Biochemist: This mostly helical site mixes greasy side chains with charged ones, so a binder must cover the former without stranding the latter. The target is the coenzyme Q-binding protein COQ10 START domain-containing protein from a Marinimicrobia bacterium.

Target: MLTIAEKITIKADVNKIWAFLTDFSLSLNFNRFHTKLELPAQYSIGKMKKFKIAHNFGFGNYDMVAEITDCIPPNKICLWEYCIDDKKKGFPHKVEFRIEPKGGNCILNYRVSGTYGGKVQDMSFKPILKGVIIEELLKIKNAIESSEKVPKPLTSETVKPI

Starting minibinder: SVDLDGLTFSERVLLGVIFHDIVMGGEPKREKIIKKYSNISPKAGKVAEKSFDKILEEFGDSFNPGFADKLSDEEVEKLMEIVLKVLREYQ

Computed backbone of the complex, before any changes:
């Protein structure tokens, strides 16, 4: 089992960060592993249960589903991500985003836990995954803090920019 | 614990793949592994060679093709630390 937990301070209120994170057409573009995102044209974060998100962890493309397993607005969202054809294939993993207000700022916590099928495989992936998560958090922070305008959400069947 | 601070993304990839190939291959794979990484770069080849030889010295006869199946969590961390230390020497 591999677990990575990272955090970053964002100079924004909790509702702004929540709106960004739960608009998956925006927030999921900052992870370099994501290759294709398929969302309904419209969705409510409290009603949507699943969406498709393809990954390449460096070893080929995996067609995956993300299930929303917990949603506590405006503070917490959890996802369970696994391959469509086999829940044990590739890197099945759980994601937790948690937002903690702290004075005029917030701390965004990002936790990923999963397995590449063994201790050696997990340890091999750990340095790569940690780097991607840190990079993703920095991109999320910069997008939220630097924009006076929130980008418009993409439509359904949106293809992730590279 | 393993301290990854200061590594580039390319170094993180190299660390992971060299570690994996050495531990999964064991002692018989020495020449194949060194050749593989030397073809990528002189640095990668040196990291692979020195890491391999340090692991062989530390684990001796247990460094066989079944090695990965017998490792504790502590031993897996130790192996990654060996490869990381070698990688940092060649940064």

Structural biologist: All structures and binding effects here are computed, not measured. The binder's first helix lies along the target from V120 to V132, while its fourth meets K119, M123 and P127. Each design is compared with the baseline, the best one so far.

Biochemist: How does the design with binder mutations H20Y and P65E stack up against the start?

Structural biologist: Ahead in predicted binding, so it becomes the baseline. In the first helix, H20 touches target Q121 and S124, whereas Y20 touches V120 and S124. Binder L4 also gains target K130. Loop position 65 makes no steady contact either way. The larger ring may cover the site better, but neither mutation is tested alone.

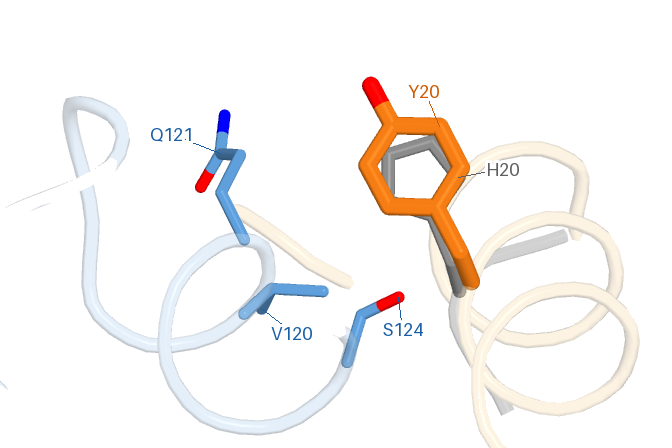
H20Y near target V120, Q121 and S124, with the old side chain gray, the new one orange and target residues blue. Dashes in these pictures mark polar contacts in a single prediction; only those that persist from model to model count as bonds in the text.

Biochemist: I'm worried R12Y might wreck binding. Should I be?

Structural biologist: No, it should enhance it, and it joins the baseline. In the first helix, R12 hydrogen-bonds to the target's P127 backbone and touches P127 and G131. Tyrosine gives up that bond but adds K130 and I134. A broad ring against nonpolar surface, including lysine's carbon chain, probably repays the loss. Binder F9 also trades target I128 for E135.

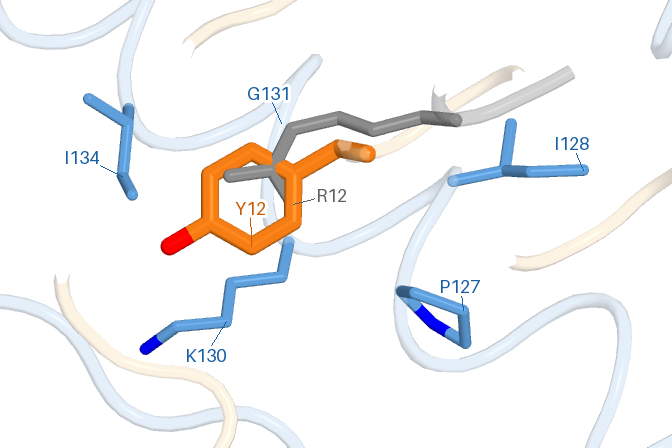
R12Y with target P127, I128, K130, G131 and I134.

Biochemist: Say we engineer V13M and F19L into the first helix. Gain, loss or no real change?

Structural biologist: No real change is predicted, so the baseline stays. M13 meets target I128, which valine only grazes. F19 spans target V120, M123 and S124, while L19 keeps just M123, and binder G16 loses its backbone hydrogen bond to S124. Binder Y20 and V23 gain contacts nearby, perhaps compensating.

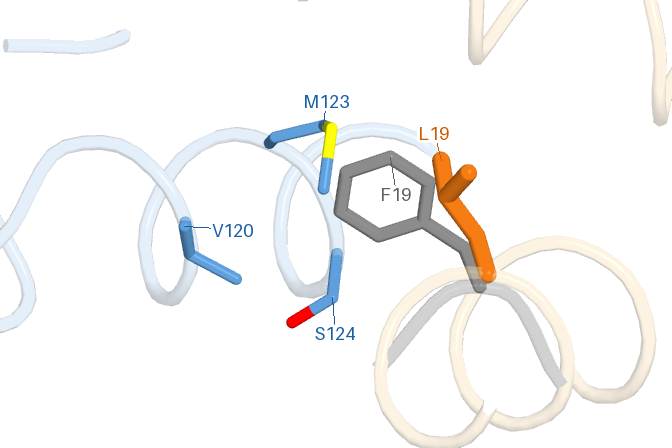
F19L with target V120, M123 and S124.

Biochemist: We're deciding what to keep. Should L4M with L15F bind worse than the baseline?

Structural biologist: Yes, far worse in the prediction. Loop residue 4 keeps target P127 and K130 but loses K126. F15 touches P127 as leucine does, yet binder M80 loses that proline, and the G16 hydrogen bond goes. The ring may crowd the proline, though the mutations aren't separated here.

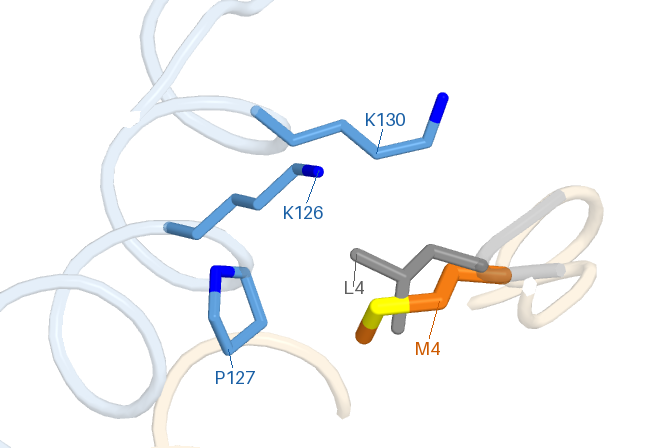
L4M with target K126, P127 and K130.

Biochemist: Is it a worse binder after F9L?

Structural biologist: No, it is expected to bind about the same, so we keep F9. Leucine holds target G131 and V132 while giving up R32 and E135. Those charged neighbours apparently matter little to this first-helix position.

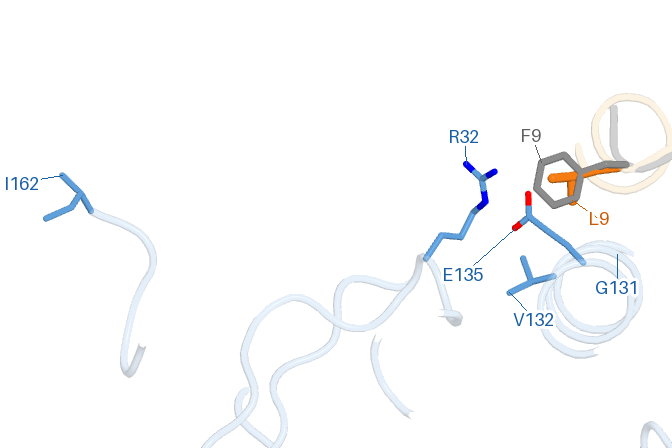
F9L with target R32, G131, V132, E135 and I162.

Biochemist: Does the M24E design still hold the target as well?

Structural biologist: Yes, about as well in the model, and the baseline stands. Both side chains touch target V120. Glutamate may lend its carbons to that contact while leaving its charge in water.

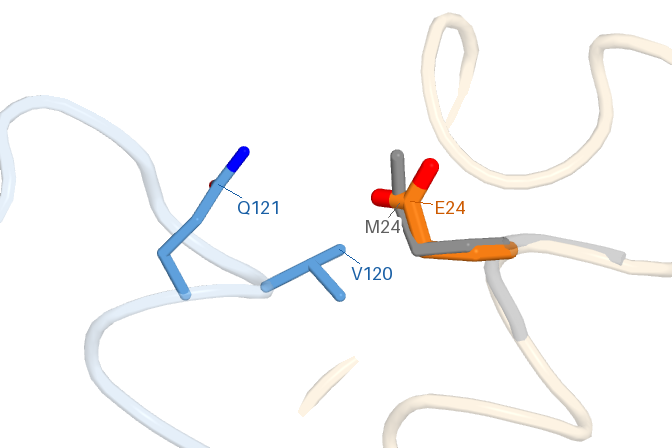
M24E with target V120 and Q121.

Biochemist: Where does F9W with Y12M stand against the baseline?

Structural biologist: Far behind in predicted binding. W9 swaps target E135 for I128, M12 loses I134, and binder L4 loses K126. Flexible methionine may replace the flat ring poorly, or tryptophan may be too bulky. I can't divide the blame.

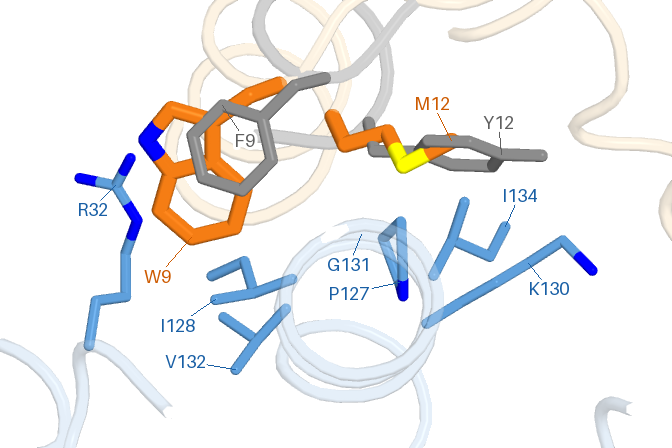
F9W and Y12M with target R32, P127, I128, K130, G131, V132 and I134.

Biochemist: Should I worry that V17F will spoil binding?

Structural biologist: No, it seems to leave predicted binding alone, so we don't adopt it. Valine hardly reaches target I128, whereas phenylalanine meets both I128 and F59. The G16 hydrogen bond disappears, possibly cancelling the benefit.

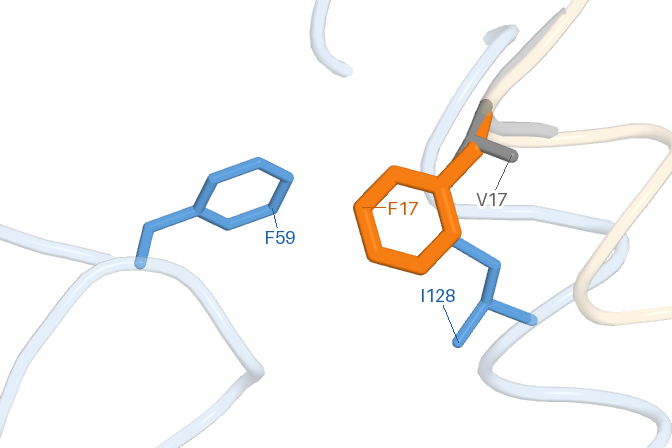
V17F with target F59 and I128.

Biochemist: Suppose we introduce G16T and F19R. Do we gain or lose?

Structural biologist: A large predicted loss. The binder has no reliable placement, so I can't describe new contacts. In the baseline, G16 sits close against target S124 and F19 covers V120 and M123. Threonine could obstruct that approach, and arginine would bring charge to a greasy patch.

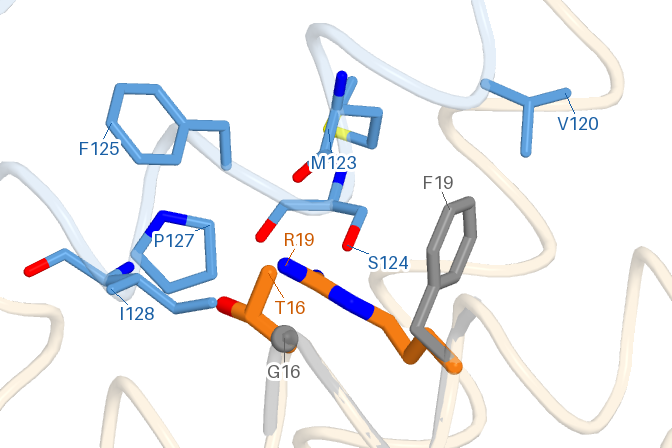
G16T and F19R, laid onto the baseline's pose, with target V120, M123, S124, F125, P127 and I128.

Biochemist: Would you expect L4Y with Y12I to bind worse than the baseline?

Structural biologist: Yes, the prediction is much worse. Y4 retains only target P127. I12 touches P127 and I128, abandoning K130, G131 and I134, and binder D5 loses its salt bridge to K130. Short, branched isoleucine probably lacks tyrosine's reach, though Y4 may contribute.

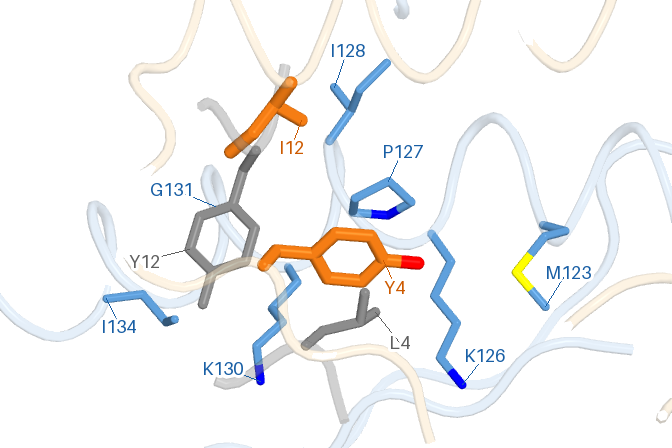
Y12I and L4Y with target M123, K126, P127, I128, K130, G131 and I134.

Biochemist: Do F19I and D73R make it a poorer binder?

Structural biologist: Yes, far poorer by prediction. I19 keeps only target M123, and the G16 hydrogen bond is lost. In the fourth helix, D73 forms a salt bridge with target K119, while R73 finds no steady partner. Repulsion between arginine and lysine plausibly adds to the lost coverage.

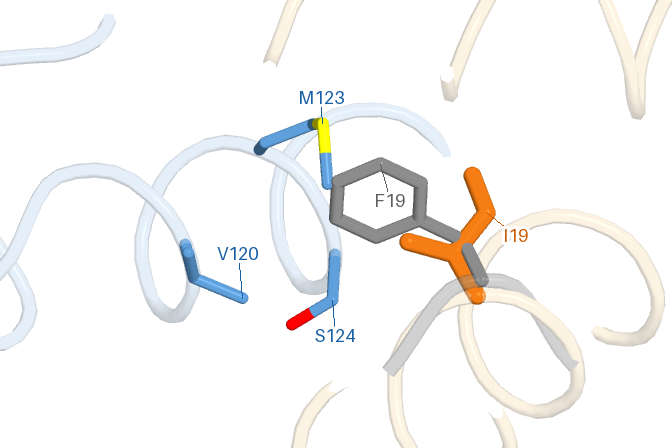
F19I with target V120, M123 and S124.

Biochemist: With L4M and F9L, does it hold on as well as before?

Structural biologist: Yes, just as well in the model, leaving the baseline unchanged. M4 keeps target K126, P127 and K130, and L9 again keeps G131 and V132. Methionine's tolerance here points toward L15F as the earlier problem, although that remains an inference.

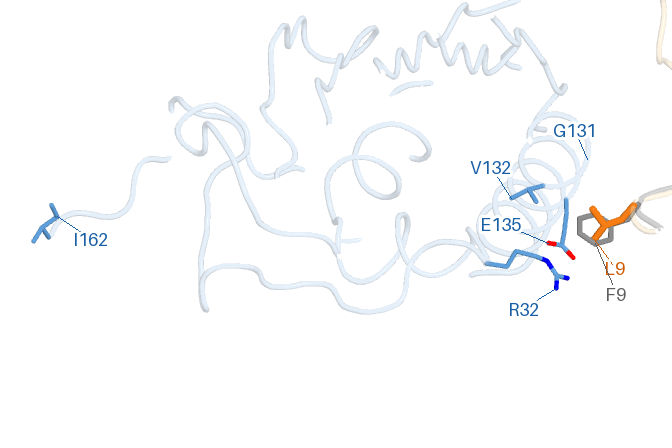
F9L with target R32, G131, V132, E135 and I162.

Biochemist: How does F19I with E77F compare?

Structural biologist: It falls behind in predicted binding. I19 touches target M123 and S124 but misses V120, and the G16 hydrogen bond goes. In the fourth helix, E77 only brushes M123, and F77 makes no lasting contact. Leucine at 19 is tolerated alongside V13M despite also missing V120, so isoleucine's branching near the backbone may be the trouble.

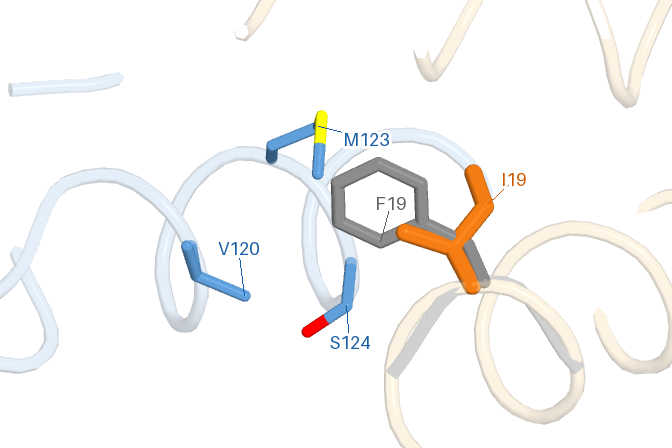
F19I with target V120, M123 and S124.

Biochemist: Is there reason to fear Y12R with Y20H?

Structural biologist: Yes, binding is predicted to worsen greatly. R12 regains its hydrogen bond to target P127 but loses K130 and I134, and the binder's D5 salt bridge breaks. Position 20 touches S124 with either ring. E65 remains, so the tyrosines together appear to carry the earlier gains.

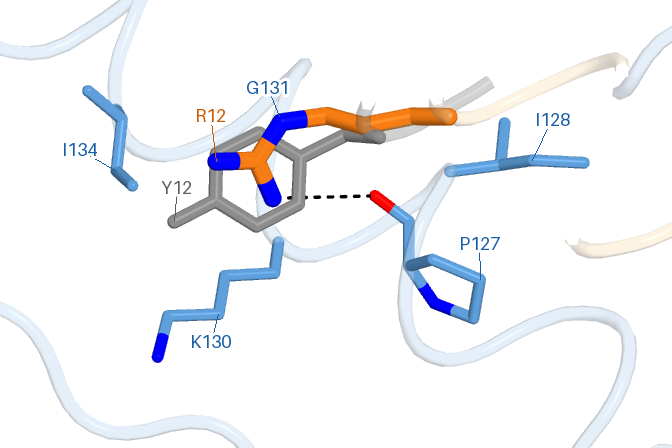
Y12R with target P127, I128, K130, G131 and I134.

Biochemist: Say we put in V23E and A68K. Gain, loss or neither?

Structural biologist: A large loss is predicted. E23 still touches target V120, as valine does. Loop residue A68 just skims V120, and K68 has no stable contact. The contacts don't explain the drop, though charge beside that valine may be costly at these positions.

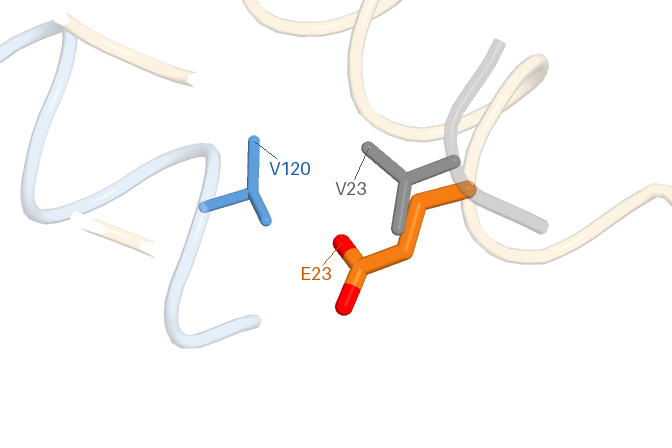
V23E with target V120, the old binder laid onto the new pose.

Biochemist: Which design is best overall?

Structural biologist: The one carrying R12Y, H20Y and P65E, predicted to bind far better than the start, with a confidently modelled interface.

Final binder: SVDLDGLTFSEYVLLGVIFYDIVMGGEPKREKIIKKYSNISPKAGKVAEKSFDKILEEFGDSFNEGFADKLSDEEVEKLMEIVLKVLREYQ

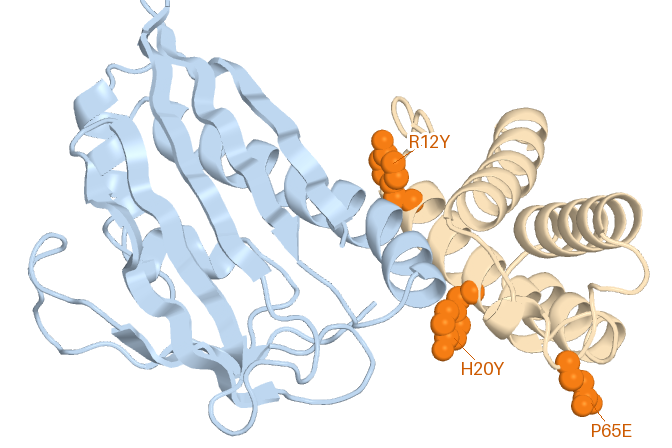
The final complex, with the target pale blue, the binder pale orange and side chains that differ from the start as orange spheres.

Biochemist: So what does this target want from a binder?

Structural biologist: The predictions favor a largely nonpolar helical face. The clearest preference is tyrosine at binder position 12, spanning target P127 to I134, with weaker evidence for tyrosine at 20. They favor keeping G16 against target S124, L15 against P127, and F19 and V23 by V120, with binder D5 and D73 paired to target K130 and K119.

Binder position 9 accepts phenylalanine or leucine, 4 leucine or methionine, and 24 even glutamate. On the evidence of paired mutations, avoid replacing Y12, enlarging 15 or 16, putting isoleucine at 19, adding charge at 19, 23 or 68, or reversing it at 73.